The target is a nuclear transport factor 2 family protein from a Deltaproteobacteria bacterium.

Target sequence: MSEDLAARVAALERQLMVVEDELAIHRLIVRYGLAVDVGDADEAANVFTEDCVYDVDVGRMAGRDAVRKMVRGERHRSMVGQCAHQIGPALVELRGPERAVATGYSRVYLQTRAGTHIYRVSFNHWELVKGNGEWRIARRTTRILGHDEAQALFRDAVSRRP

Starting minibinder sequence: MSERERIEEALAERAIEEFREDQGDPDLEVEGVNAKLAPDGDSYRILVVYFDEEENDEIIAVYRIDAADLDAELELIDEGPIFG

This is the structural model for those sequences.
């Protein structure tokens, strides 16, 4: 068999891995929102690494247990069934086989007596790592629309041309 | 309008007044309010949403009242931002 055919197969396998990794990251980012909206604390935490950081303008969660505590808390439980965390799509950039970044919007809708309201629009930057064949979020930085630092999260991604 | 819906509307109005008193600001703008009977049927939970100018962010206050004692005072059980 020609070495040319083996090289072509290897190239296709590398391309497939890139597509699979990007798709897995898209799914992971969305899964967080679905998990918090149904009140599944363990699934919401599981999208993160054990030593993760979720850094929002108004607070910071360190580690999976902080995420579980947030989902199990009275504030979040009062919203289950009445909020929607719509995340993405995100611009995903692989940084080698086991690291990636993603950049994109998230929105939280909240049902009130006056109707469905946009509670928050946010700018996000995700740092992702692949361990034991699975992608997880190591760091999520979220800045609220209207805050001084929000647009800065996107500048690097927008200025980088393929 | 069902009896539950009538109760929920009344609790929402009470929570706005209670929230303004808790904040010491009778003119405070409330962005939204929602009152619902909890799934177990034992209590109502009332969400009050307001914009905190110092934090430049929306904050949620959560009140609770026993469904069997609607004349009781609303209890503030949590307050803070939503993590997204």
């Amino acid at each position: 068999m020609s070495e040319d055919l083996a090289a072509r197969v290897a190239a296709l396998e590398r391309q497939l891995m890139v597509v699979e990794d990007e798709l897995a990251i898209h799914r992971l980012i969305v899964r967080y929102g679905l998990a918090v909206d149904v009140g599944d604390a363990d699934e919401a935490a599981n999208v993160f690494t054990e030593d993760c950081v979720y850094d929002v303008d108004v607070g910071r969660m360190a580690g999976r247990d902080a995420v579980r505590k947030m989902v199990r808390g009275e504030r979040h439980r009062s919203m289950v069934g009445q909020c929607a965390h719509q995340i993405g799509p995100a611009l995903v950039e692989l940084r080698g086989p086991e690291r990636a970044v993603a950049t994109g919007y998230s929105r939280v809708y909240l049902q009130t007596r006056a109707g469905t309201h946009i509670y928050r629009v946010s700018f996000n930057h995700w740092e992702l790592v692949k361990g034991n064949g699975e992608w997880r979020i190591a760091r999520r930085t979220t800045r609220i629309l209207g805050h001084d630092e929000a647009q800065a999260l996107f500048r690097d991604a927008v200025s980088r041309r393929p | 309008m069902s009896e539950r819906e009538r109760i929920e509307e009344a609790l929402a109005e009470r929570a706005i007044e209670e929230f303004r008193e808790d904040q010491g600001d009778p003119d405070l703008e409330v962005e939204g309010v929602n009152a619902k009977l909890a799934p177990d049927g034992d209590s109502y939970r009332i969400l009050v949403v307001y914009f905190d100018e110092e934090e430049n962010d929306e904050i949620i206050a959560v009140y609770r009242i026993d469904a069997a004692d609607l004349d009781a005072e609303l209890e503030l059980i949590d307050e803070g931002p939503i993590f997204g």

All structures and binding effects described here are predicted by computation, and none has been measured.

The I60A mutation seems to make little difference to predicted binding. On the binder's second strand, I60 rests against target Y119, whereas the shorter alanine only grazes target R75. Elsewhere, binder N34 and K36 gain hydrogen bonds to the target backbone while binder V33 loses one, so small adjustments may offset the missing bulk. The starting design remains the template, meaning the best design so far, on which each variant is built.

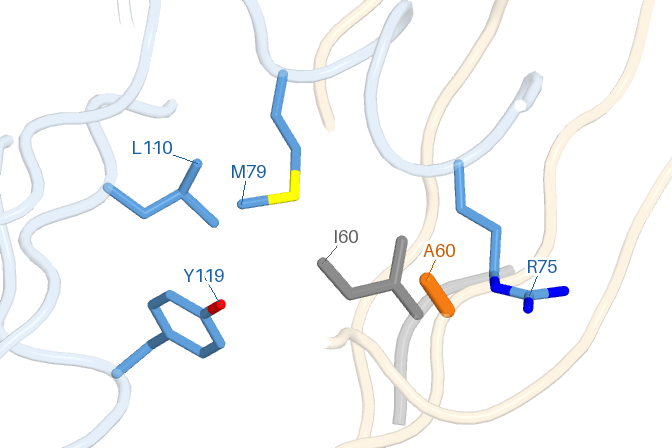
I60A is shown with the old side chain in gray, the new one in orange, and target R75, M79, L110 and Y119 in blue. These views use one predicted model apiece and draw its polar contacts as dashes; the discussion ignores those that don't recur across predictions.

The E9D variant is predicted to leave the binder better able to bind the target. E9, in the binder's first helix, makes only glancing contact with target R113, but aspartate forms a salt bridge with it. The charge is unchanged, which suggests that the shorter side chain places its carboxylate more suitably. Binder F83 also gains packing against target Y54 and R60. E9D enters the template.

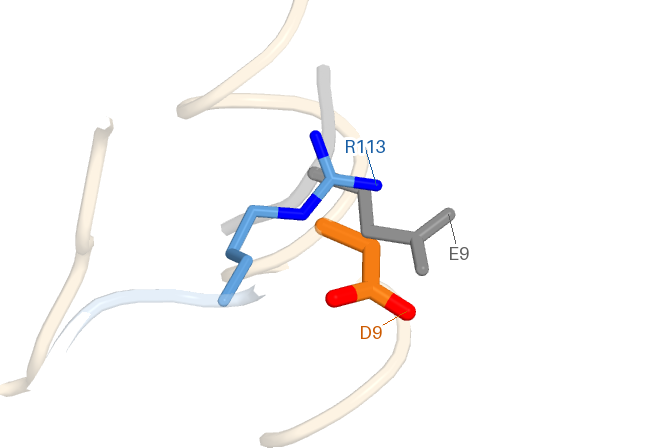
The binder's E9D mutation is shown beside target R113.

Under L47H, modelled binding to the target is severely impaired. L47, on the binder's first strand, lies against target S78 and M79. With histidine there, the binder cannot be placed reliably, so its new contacts are unknown. A polar aromatic ring may be a poor substitute for an aliphatic surface next to methionine. The template keeps leucine.

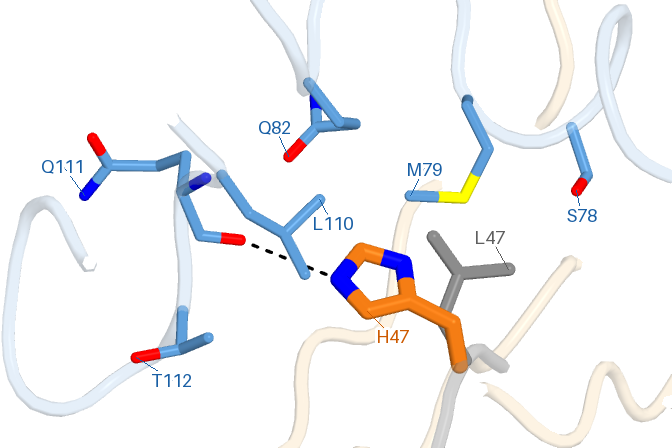
L47H is shown with nearby target residues, including S78, M79, Q82 and L110.

Set against the template, the G32N variant is computed to be inferior in binding and is dropped. G32 sits in a binder loop that just brushes target T112, and the asparagine variant has no dependable bound arrangement. So faint a contact explains little, although the loop may need glycine's small size or backbone freedom.

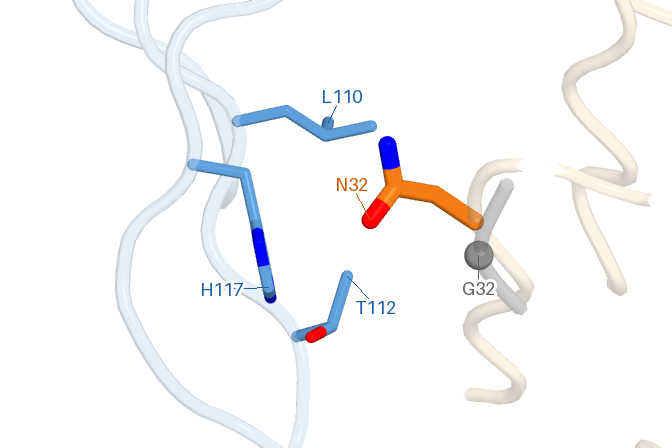
G32N is shown with target L110, T112 and H117.

The A38M mutation seems to help predicted binding. A38, in a binder loop, has no consistent partner, while the longer methionine just reaches target R77 and S78. Binder F83 meanwhile trades packing on target Y54 for target V58. These modest changes do not clearly account for the gain. A38M joins E9D in the template.

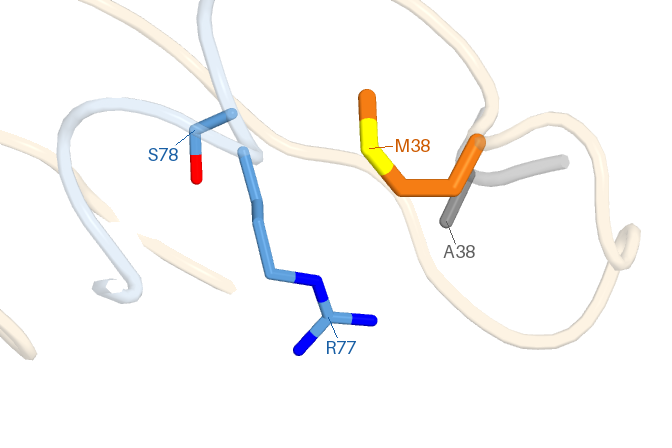
A38M is shown with target R77 and S78.

The D78Y variant is expected to leave the binder far less able to bind the target. D78, on the binder's third strand, engages target R75 through a salt bridge, packing and a hydrogen bond to its backbone. The tyrosine variant yields no trustworthy model of the complex. A large neutral ring cannot supply the charge pairing and probably fits this site less well, and the template retains aspartate.

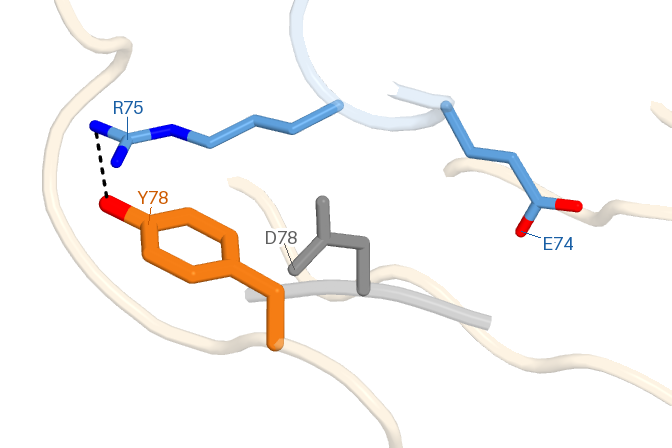
D78Y is shown with target E74 and R75.

Under E31I, predicted binding is preserved. The binder's loop residue E31 scarcely meets target H117, whereas isoleucine packs against it. Nearby, binder N34 leaves target T112 for Q82 and the backbone of Q111. The added nonpolar contact brings no evident net benefit, so the template is unchanged.

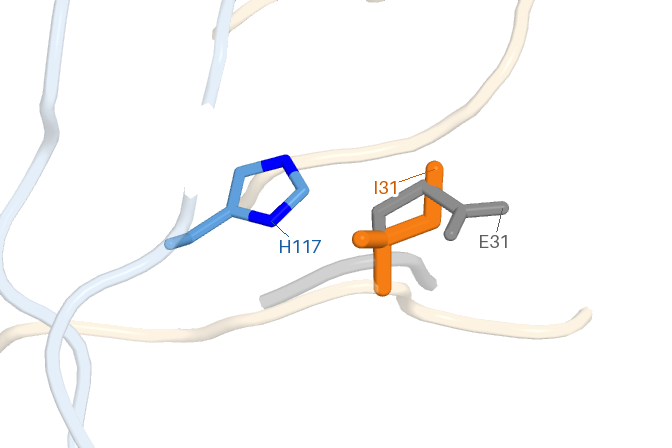
E31I is shown beside target H117.

When the D57G variant is compared with the template, its computed binding is inferior. D57, on the binder's second strand, forms a salt bridge with target R120, and glycine keeps no lasting contact. A backbone hydrogen bond from binder G84 to target Y32 also disappears. The lost charge pair is a likely cause, though glycine may loosen the strand as well. D57 stays.

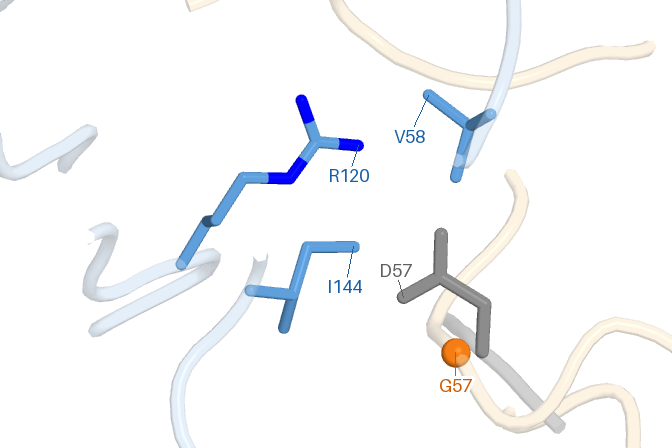
D57G is shown with target V58, R120 and I144.

The P81L/I82R change seems to hurt predicted binding greatly. Both positions lie in the binder's C-terminal loop. P81 contacts target V58 and makes a backbone hydrogen bond to target R75. I82 nestles among target M79, C83, V108, L110 and Y119, with backbone hydrogen bonds to Y119 and R120. The variant has no reliable placement. Arginine could bury a charge in largely nonpolar surroundings, and losing proline could relax the loop, but the two effects cannot be separated. Neither mutation is kept.

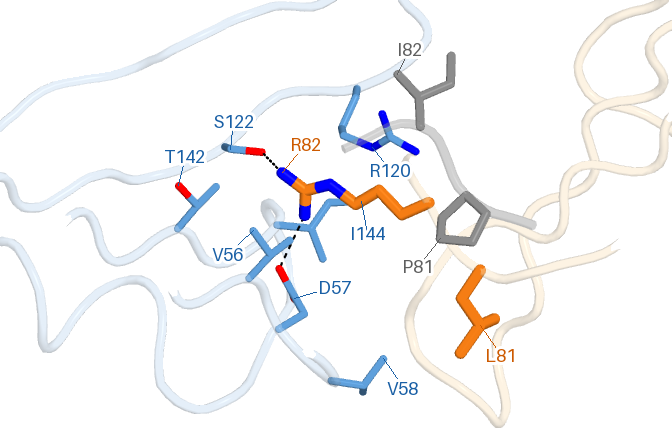
P81L/I82R is shown with target residues including V56, V58, R120 and I144.

The G84D variant is predicted to leave the binder better able to bind the target. The binder's terminal glycine offers only backbone hydrogen bonds, to target Y32 and Y54. Aspartate keeps the bond to Y54 and adds hydrogen bonds to target S106 and S122, a salt bridge with R120 and packing against T142. A carboxylate appears well matched to this cluster of hydroxyl groups and positive charge, even though binder F83 loses its contact with target V58. G84D is carried forward.

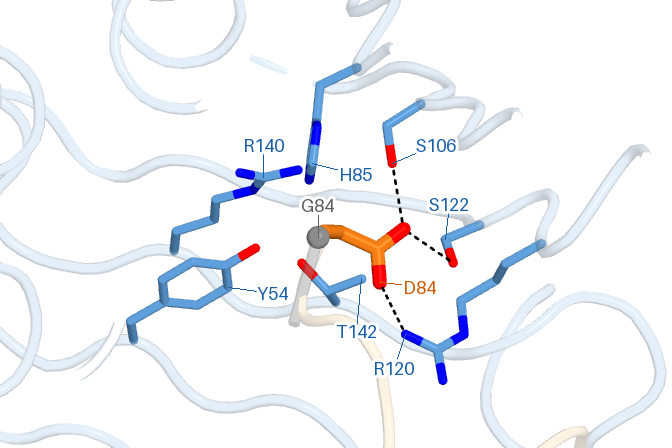
G84D is shown with target residues including Y54, S106, R120, S122 and T142.

Under D78W, computed binding is greatly impaired. Tryptophan on the binder's third strand lies against target R75 and M79, but gives up aspartate's salt bridge and hydrogen bond to R75. Binder E79 and V62 also lose their contacts with that arginine. New packing by binder L47 and I60 does not make up the difference. Together with D78Y, this suggests that aromatic bulk cannot replace the polar network around target R75, and the variant is discarded.

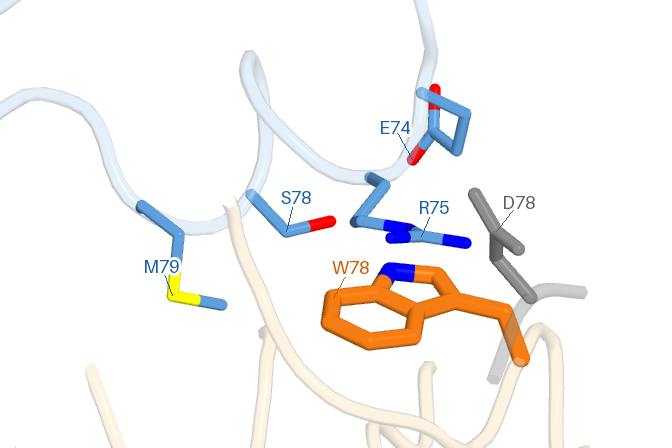
D78W is shown with target E74, R75, S78 and M79.

Set against the template, the D57I/D78W variant is predicted to be far inferior in binding. It removes the binder carboxylates at positions 57 and 78, which pair with target R120 and R75 respectively. D57 also touches target I144, but the variant's placement is too uncertain to show whether isoleucine could do so. Since D78W alone causes a large predicted loss, the effect of D57I remains unknown. The template keeps both aspartates.

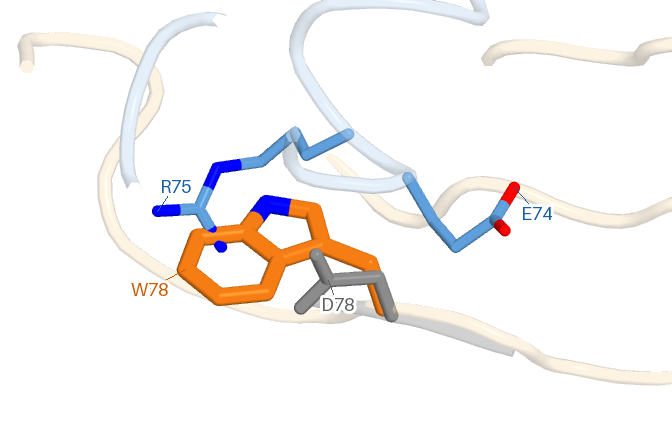
D78W from the D57I/D78W variant is laid onto the earlier design's pose, beside target E74 and R75.

The A12V/L47P change seems to help modelled binding. In the binder's first helix, valine leans on target R113 as alanine does. On the first strand, the template's L47 now contacts target M79, while proline meets both S78 and M79. The nearby binder loop also rearranges its contacts: E31 gains a hydrogen bond to target T112, G32 takes over from V33 in pairing with the backbone of target R113, and V33 settles against target M79. Binder E13 loses a salt bridge to target R113.

Proline often disrupts strands, but here its compact nonpolar ring may suit a surface that histidine does not. Neither mutation is tested alone, so the gain belongs to the pair, and both enter the template.

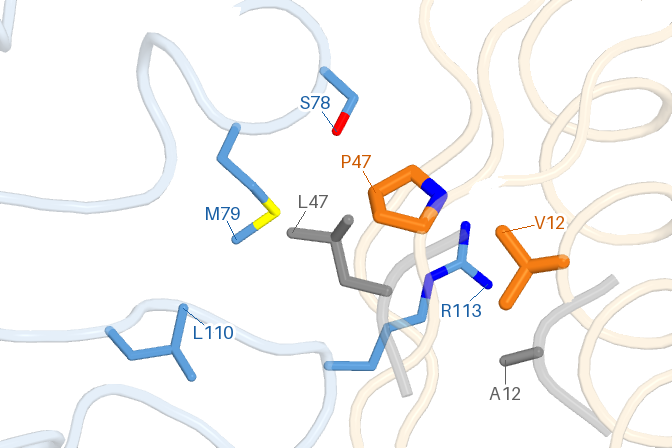
A12V/L47P is shown with target S78, M79, L110 and R113.

The E8V/N34D variant is expected to leave the binder about as able to bind the target as before. Position 8 in the binder's first helix only skims target R113 with either side chain. In the binder loop, N34 rests on target Q82, whereas aspartate instead forms a salt bridge with target R113. Binder E31 and V33 gain packing on target T112, and binder I82 loses it on target C83. These exchanges appear to balance, and the template stands.

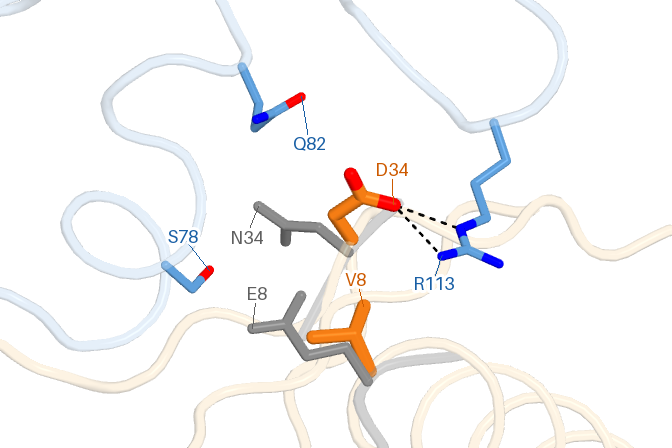
E8V/N34D is shown with target S78, Q82 and R113.

Under N34D alone, predicted binding is preserved. The binder loop residue again exchanges packing on target Q82 for a salt bridge with target R113. That arginine already pairs with binder D9, so another acidic partner may add too little to outweigh the contact surrendered. The mutation is not adopted.

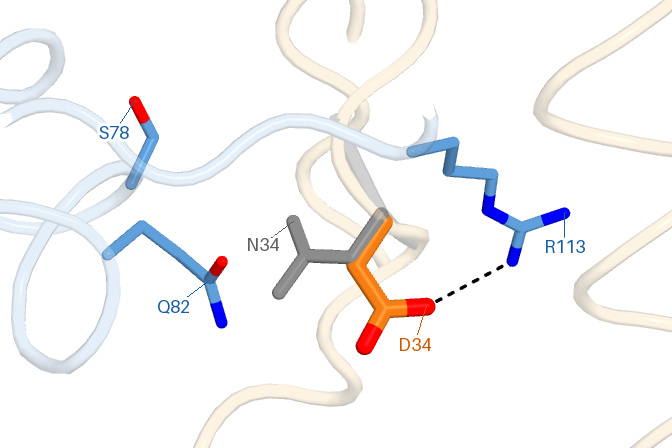
N34D is shown with target S78, Q82 and R113.

The best design overall carries E9D/A12V/A38M/L47P/G84D. It is predicted to bind far better than the starting design, and its interface is modelled with confidence.

Final sequence: MSERERIEDALVERAIEEFREDQGDPDLEVEGVNAKLMPDGDSYRIPVVYFDEEENDEIIAVYRIDAADLDAELELIDEGPIFD

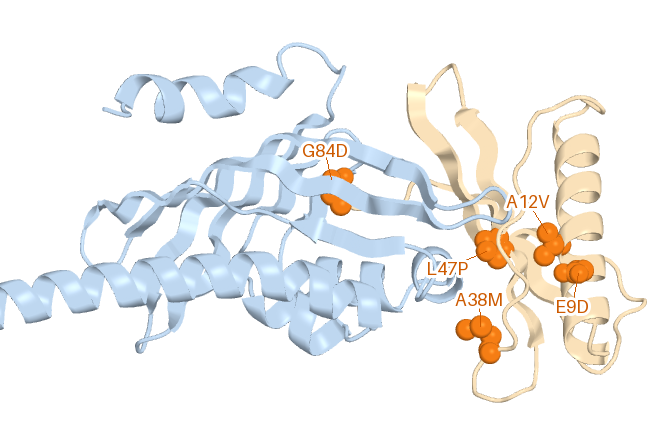
The final complex is shown with the target in pale blue, the binder in pale orange, and side chains that differ from the start as orange spheres.

Against this target, the predictions favor short acidic side chains placed beside arginines: binder D9 at target R113, D78 at R75, and D57 and D84 at R120, with D84 also reaching target hydroxyl groups. They favor keeping the binder's nonpolar P81, I82 and F83 segment, which combines backbone hydrogen bonds with packing on target V58, Y119, M61 and M70, although F83 itself is never varied. They also favor methionine at binder position 38, glycine over asparagine at 32, and proline at 47 together with valine at 12.

The predictions disfavor large aromatic residues at binder position 78, histidine at 47, glycine at 57 and the P81L/I82R pair. They are largely indifferent to trimming position 60, adding a nonpolar contact at 31 or adding a charge at 34, so a new contact is best judged together with those it displaces.